Researcher: A proline sits at the start of a helix, near a phenylalanine and several basic side chains, in this site on an HTH luxR-type domain-containing protein from Comamonas testosteroni.

The target sequence is: MLRERFKSLTPREFEALRYYVRGGSLAEIAERLNRSIKTVGSQKMTAMRKLEAKSNQELMAFCLNSGMFHQ

The starting minibinder, 82 residues long, is: SSEEEEQARRDQDLIEAVVGFVNFLLPSLGGKDTEGMAREFREWLEKHRDRFSPKEREGLIAELAKNYPDAAQAAAEVFAQP

Structure prediction before any mutation:
């Protein structure tokens, strides 16, 4: 279930996804969170793997439908 | 200073992401099972306790207490562990 997949994410992965859903590029997220682009990219890719999202579009759909990343 | 403002913003960013996760847990349990939500949040938070600075811990408890007192209590208990 997607609920259990979201529970497998770390706090930093949630943080990165929060900005990714808002349309942030990896470079913008890295600057905002004071992390390297490599680290943010790794956090996003790990979150995609944990959520079993097969594309950026599917990742976005999972995040938006969850309701947890609303402004 | 500008640096202090940026750090405070980053601390708040993490807190808001975790509050979003708590928001997600409650509706997923039918919206009435605040005890079950707090239990699941506690389990998750215990796995990640070391990823929060003392300032983030205090801010998270305070922010959760506004709307999720059971989750705030769970966070306080997890962070009080040795």
């Amino acid at each position: 279930m997607l609920r259990e997949r979201f529970k497998s994410l770390t706090p930093r992965e949630f943080e990165a996804l929060r900005y990714y859903v808002r349309g942030g590029s990896l470079a913008e997220i890295a600057e905002r969170l004071n992390r390297s682009i490599k680290t943010v990219g790794s956090q996003k890719m790990t979150a995609m793997r944990k959520l079993e999202a097969k594309s950026n579009q599917e990742l976005m759909a999972f995040c938006l439908n969850s309701g947890m990343f609303h402004q | 200073s500008s640096e202090e403002e940026e750090q405070a913003r980053r601390d708040q960013d993490l807190i808001e992401a975790v509050v979003g996760f708590v928001n997600f847990l409650l509706p997923s349990l039918g919206g009435k099972d605040t005890e079950g939500m707090a239990r699941e949040f506690r389990e998750w938070l215990e796995k990640h306790r070391d990823r929060f600075s003392p300032k983030e811990r205090e801010g998270l408890i305070a922010e959760l207490a506004k709307n999720y007192p059971d989750a705030a209590q769970a966070a306080a208990e997890v962070f009080a562990q040795p």

Modeller: All structures and outcomes here are computed predictions, plausible but untested by measurement. The binder meets that proline, target P11, and its surroundings mainly through its first two helices. Each candidate is made from, and compared with, the best design so far, called the template.

Researcher: What does L14V/F52H do?

Modeller: It is predicted to weaken binding greatly. In the template, L14 on the first helix lies against target P11 and E15, with a backbone hydrogen bond to E15, while the binder's loop residue F52 also touches P11. The candidate has no reliable placement. A shorter valine and a more polar histidine may cover the proline poorly, but their effects can't be separated.

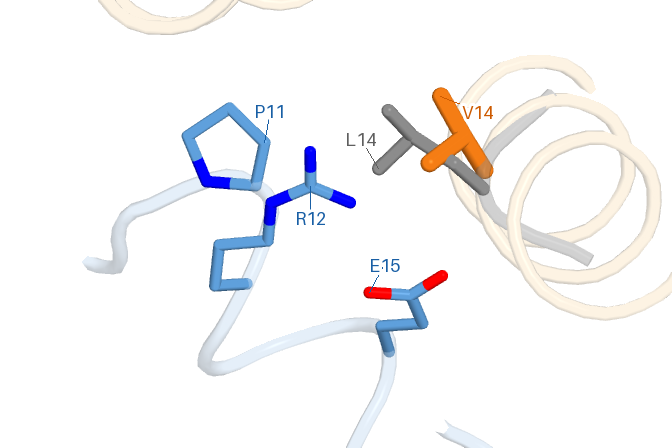
L14V is overlaid on the template's pose, with the old side chain gray, the new one orange, and target P11, R12 and E15 blue. Here and below, any dashes link polar atoms that lie close in one sampled model; a bond that most other predictions lack is treated as absent in the text.

Researcher: And P27R, in the first helix?

Modeller: This is predicted to strengthen binding, and it becomes the template. The proline makes no lasting target contact, whereas the arginine hydrogen-bonds to the backbone of target S66. That bond may explain the gain, though removing a proline could also steady the helix.

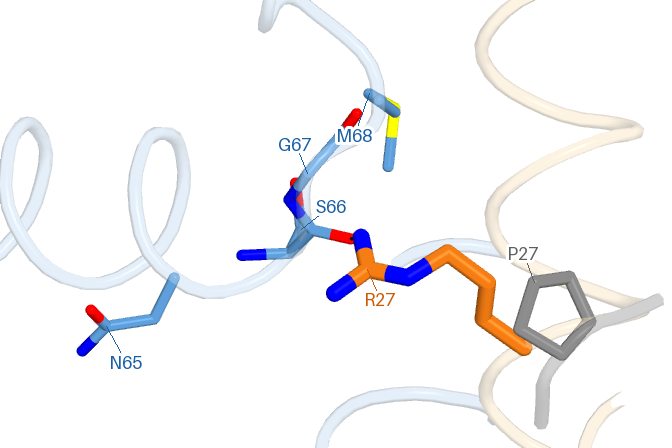
P27R is shown with target N65, S66, G67 and M68.

Researcher: How does F24W/H48V fare?

Modeller: It scores below the template. Binder F24, on the first helix, nestles among target R3, F6, S66 and M68, and tryptophan keeps those contacts while reaching target L2. On the second helix, H48 touches target T10 and P11, but valine retains only P11. Binder F21 gains target M68, and binder S28 loses target R3. The larger ring may unsettle its neighbors, but neither mutation is isolated.

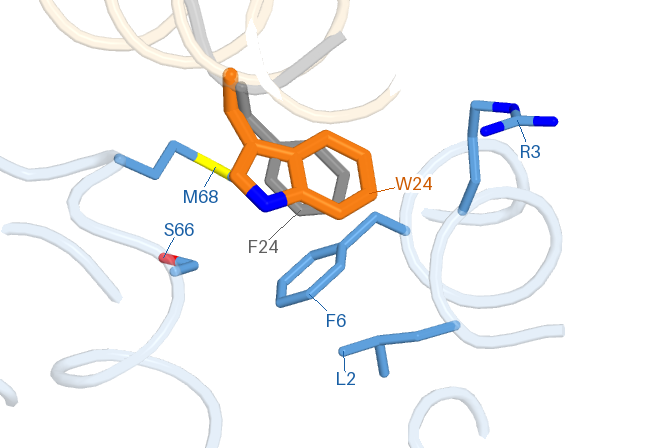
F24W appears among target L2, R3, F6, S66 and M68.

Researcher: What about L14N/F24Q?

Modeller: That is expected to reduce affinity sharply. Polar amides replace the leucine against target P11 and E15 and the ring against target F6 and M68, and no dependable binding arrangement emerges. Amides are costly to bury without hydrogen-bond partners, which could matter at either position.

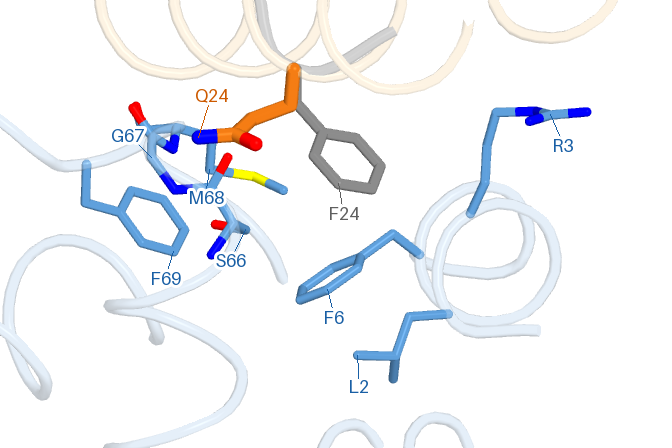
F24Q is overlaid on the template's pose near target R3, F6, S66 and M68.

Researcher: And E16V/S28Y, both in the first helix?

Modeller: The pair is predicted to weaken binding. Valine still touches target R18 but lacks the glutamate's salt bridge to it. Tyrosine rests against target R3, as serine does, while binder L25 loses contact with that arginine. The missing charge or the added bulk could contribute.

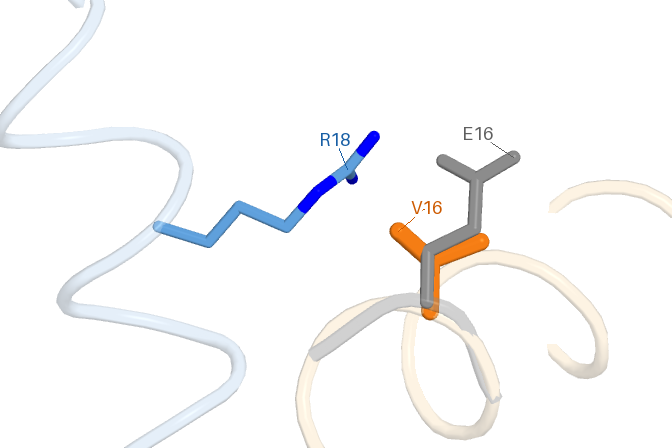
E16V is drawn beside target R18.

Researcher: What happens with F21I alone?

Modeller: It scores far below the template. Binder F21, in the first helix, spans target K7 and F14, while isoleucine reaches only F14. A broad ring probably suits this spot because it can meet both the aromatic partner and the lysine's hydrocarbon stem.

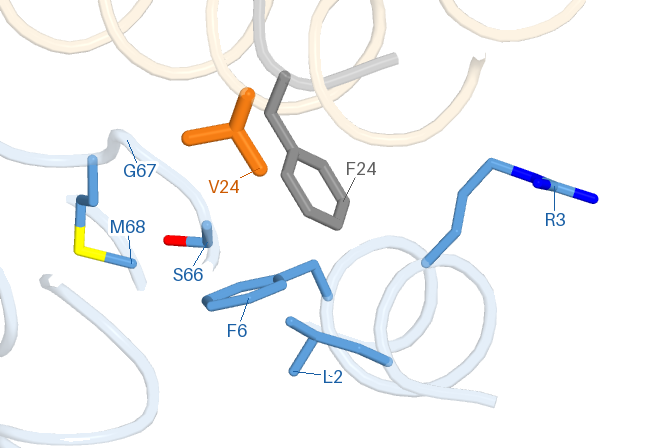
F24V is shown near target R3, F6, S66 and M68.

Researcher: How does L14W/F24V, which precedes that candidate, compare with the same template?

Modeller: It is expected to reduce affinity greatly, with no trustworthy placement on the target. Both side chains stay hydrophobic, so shape may be the issue: tryptophan could crowd target P11 and E15, or valine could fall short of target F6 and M68. The lone F21I mutation makes a similar point about shape.

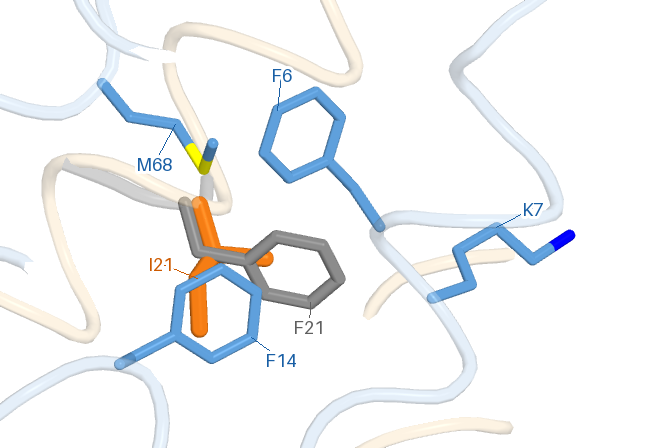
F21I appears with target F6, K7, F14 and M68.

Researcher: What does E16M/H48N give?

Modeller: It is expected to enhance affinity, and both mutations are carried forward. Methionine only grazes target R18, giving up the salt bridge, and asparagine keeps target P11 but loses T10. Binder L29 replaces L25 against target R3. These contacts don't explain the gain, though they suggest that neither this salt bridge nor the T10 contact from position 48 is essential.

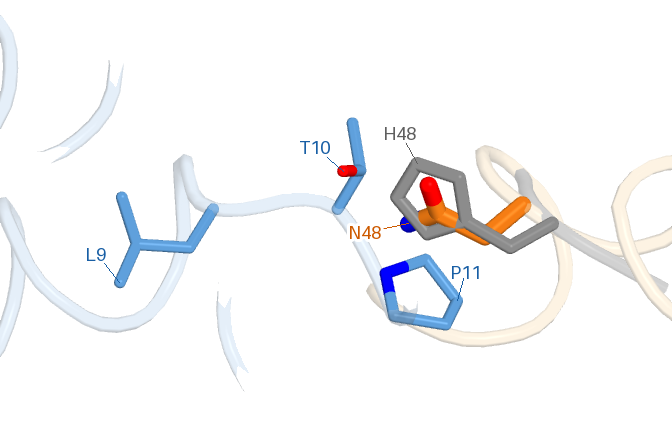
H48N is drawn with target L9, T10 and P11.

Researcher: And G20P/R51E?

Modeller: This candidate scores above the template and replaces it. In the first helix, proline settles against target M68, which glycine hardly reaches. In the second, glutamate gives up the arginine's contact with target T10, keeps P11, and gains a salt bridge and a backbone hydrogen bond with target R12. Binder D13 and F21 also pick up target L33 and M68 respectively, and binder L14 makes a backbone hydrogen bond to target E15. Charge pairing and fuller packing may both help.

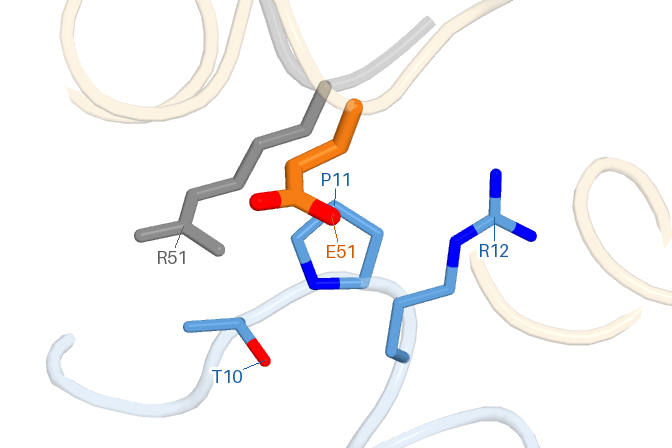
R51E is shown beside target T10, P11 and R12.

Researcher: What about E56Q, in the third helix?

Modeller: Predicted binding is about the same, and the template keeps E56. Glutamine loses the salt bridge to target R12, and binder D13 slips away from target L33. The bridge appears dispensable, perhaps because binder E51 already pairs with that arginine.

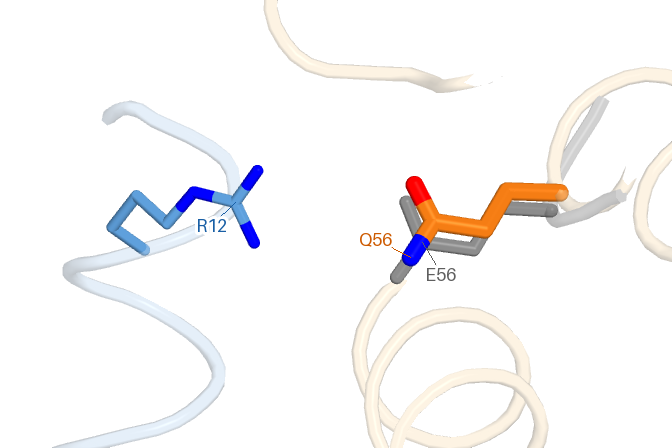
E56Q appears with target R12.

Researcher: How does E51R/E56L do?

Modeller: It is predicted to weaken binding substantially. Arginine still touches target P11, but the salt bridges from both positions to target R12 disappear, along with the backbone hydrogen bond. Binder E40 also comes near the like-charged target E4. New packing against target R3 and K7 doesn't compensate. Set beside E56Q, this suggests that R12 favors having an acidic partner.

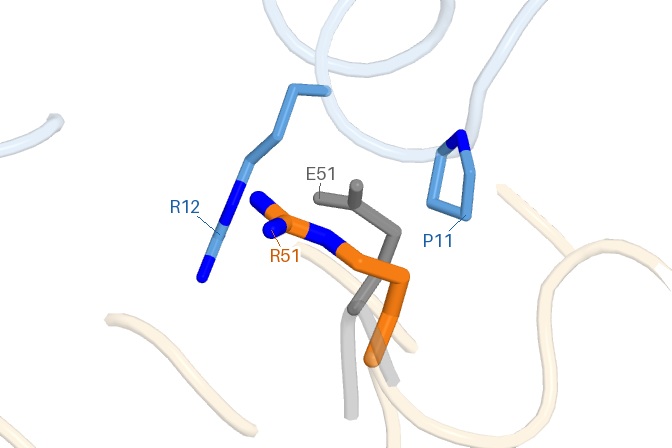
E51R is drawn near target P11 and R12.

Researcher: And F21M?

Modeller: It scores below the template. Methionine keeps the ring's contacts with target K7, F14 and M68. Binder L25 gains target R3, but binder S28 loses its hydrogen bond there, and binder E40 approaches target E4. A flexible chain may reach the same partners while filling the space less well than a flat ring.

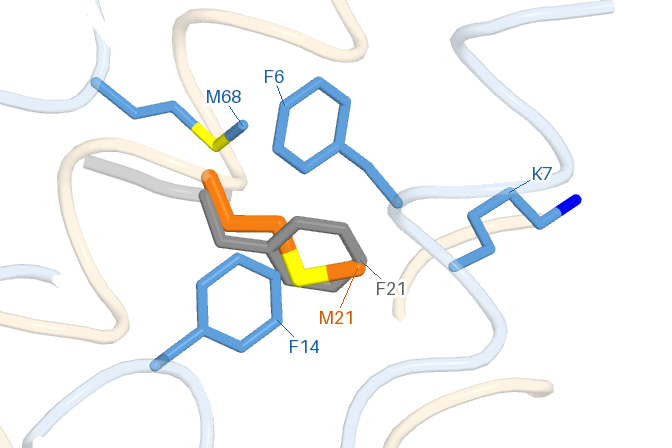
F21M is shown among target F6, K7, F14 and M68.

Researcher: What comes of R9Q/L25G, in the first helix?

Modeller: A large drop in affinity is expected. Glutamine rests against target R32 and removes a positive charge beside it, which looks helpful. Glycine, however, loses the leucine's contact with target K7 and tends to loosen helices. The salt bridges from binder D13 to target R18 and binder E40 to target K7 also vanish, as does binder S28's hydrogen bond to target R3. L25G is the likelier cause, though it isn't isolated.

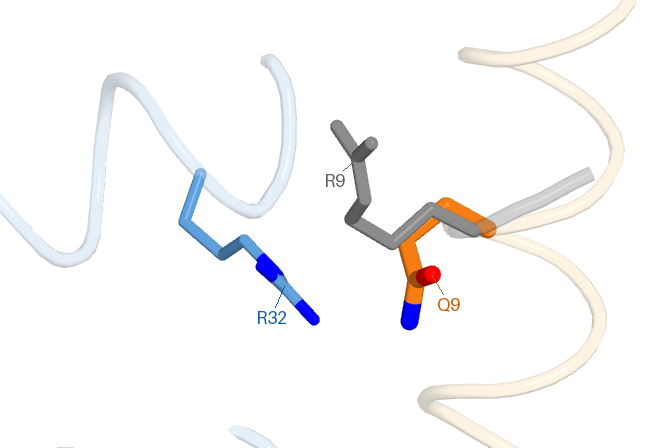
R9Q appears beside target R32.

Researcher: And L14E by itself?

Modeller: It is predicted to weaken binding severely. The template's leucine fits against target P11, R12 and E15, and with glutamate the binder can't be placed convincingly. Burying a charge beside the acidic E15 is probably unfavorable, even with R12 nearby. Here a change at binder position 14 alone is enough to disrupt the modelled complex.

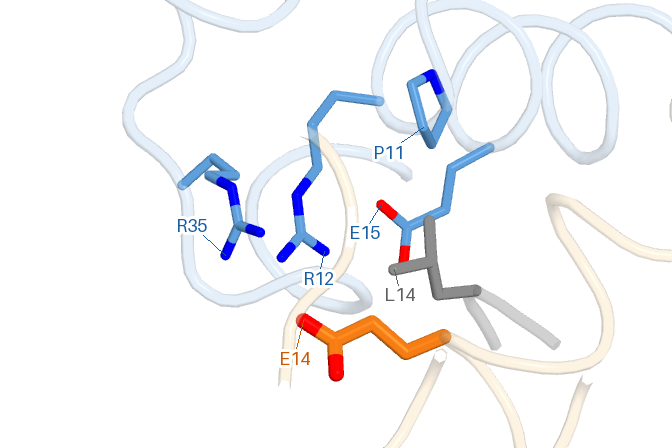
L14E is overlaid on the template's pose with target P11, R12, E15 and R35.

Researcher: What does L29R/E51L do?

Modeller: It scores far below the template. Binder L29, on the first helix, only brushes target R3, and arginine puts a like charge there. Leucine at 51 touches target T10 and P11 and keeps the backbone hydrogen bond to target R12, but loses the salt bridge. Binder E40 again nears target E4. Poorer charge matching at both mutated sites is a plausible reason.

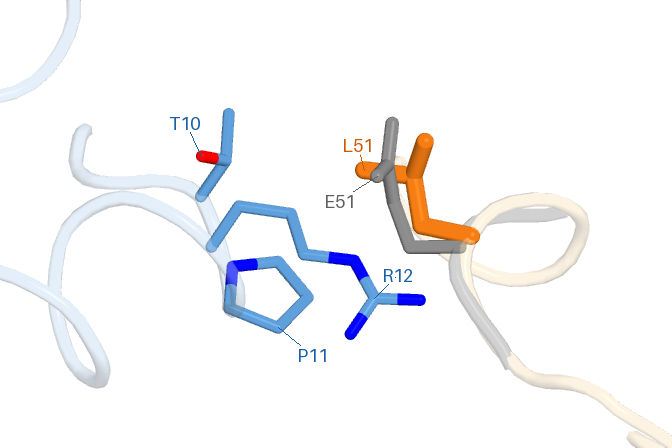
E51L is drawn with target T10, P11 and R12.

Researcher: And F21M/E40K?

Modeller: This is expected to reduce affinity greatly. Binder E40, on the second helix, forms salt bridges with target R3 and K7, whereas lysine sets a positive charge near K7. Methionine keeps target F14 and M68 but loses K7, and binder S28 loses its hydrogen bond to R3. Since F21M alone costs less, the charge reversal probably adds to the damage.

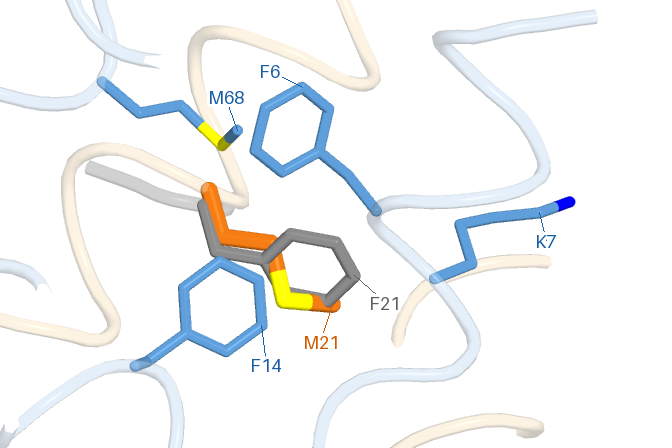
F21M appears near target F6, K7, F14 and M68.

Researcher: Which design is best overall?

Modeller: The one carrying E16M/G20P/P27R/H48N/R51E, which scores far above the start and has a confidently predicted interface.

Its sequence is: SSEEEEQARRDQDLIMAVVPFVNFLLRSLGGKDTEGMAREFREWLEKNRDEFSPKEREGLIAELAKNYPDAAQAAAEVFAQP

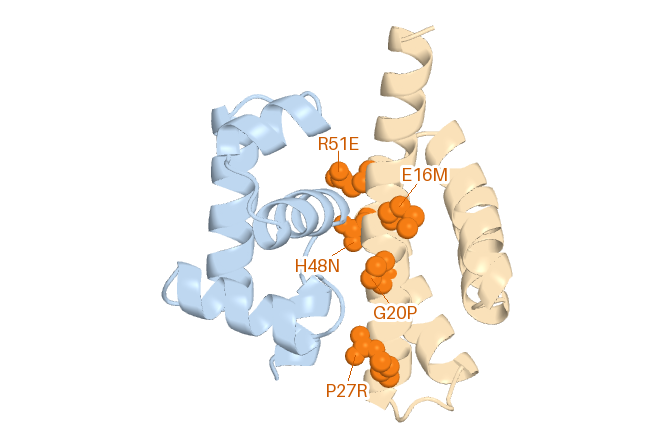
The whole final complex is shown with the target pale blue, the binder pale orange, and side chains that differ from the start as orange spheres.

Researcher: So what does this target want from a binder?

Modeller: The predictions favor a closely fitted hydrophobic face on the binder's first helix: leucine at 14 against target P11 and E15, phenylalanine at 21 against target K7, F14 and M68, and, on evidence from paired mutations only, F24 and L25. Binder W44 covers target P11 and F14, and binder D13 links target R18, Y19 and R32, though neither position is varied.

Around that face, they favor acidic side chains at binder 40, for target R3 and K7, and at binder 51, for target R12, plus arginine at binder 27 to reach the backbone of target S66. Binder M16, P20 and N48 belong to favorable pairs, with their own contributions unknown. The things to avoid are polar or poorly fitting replacements in the hydrophobic face, positive charges beside target R3 and K7, and leaving target R12 without an acidic partner.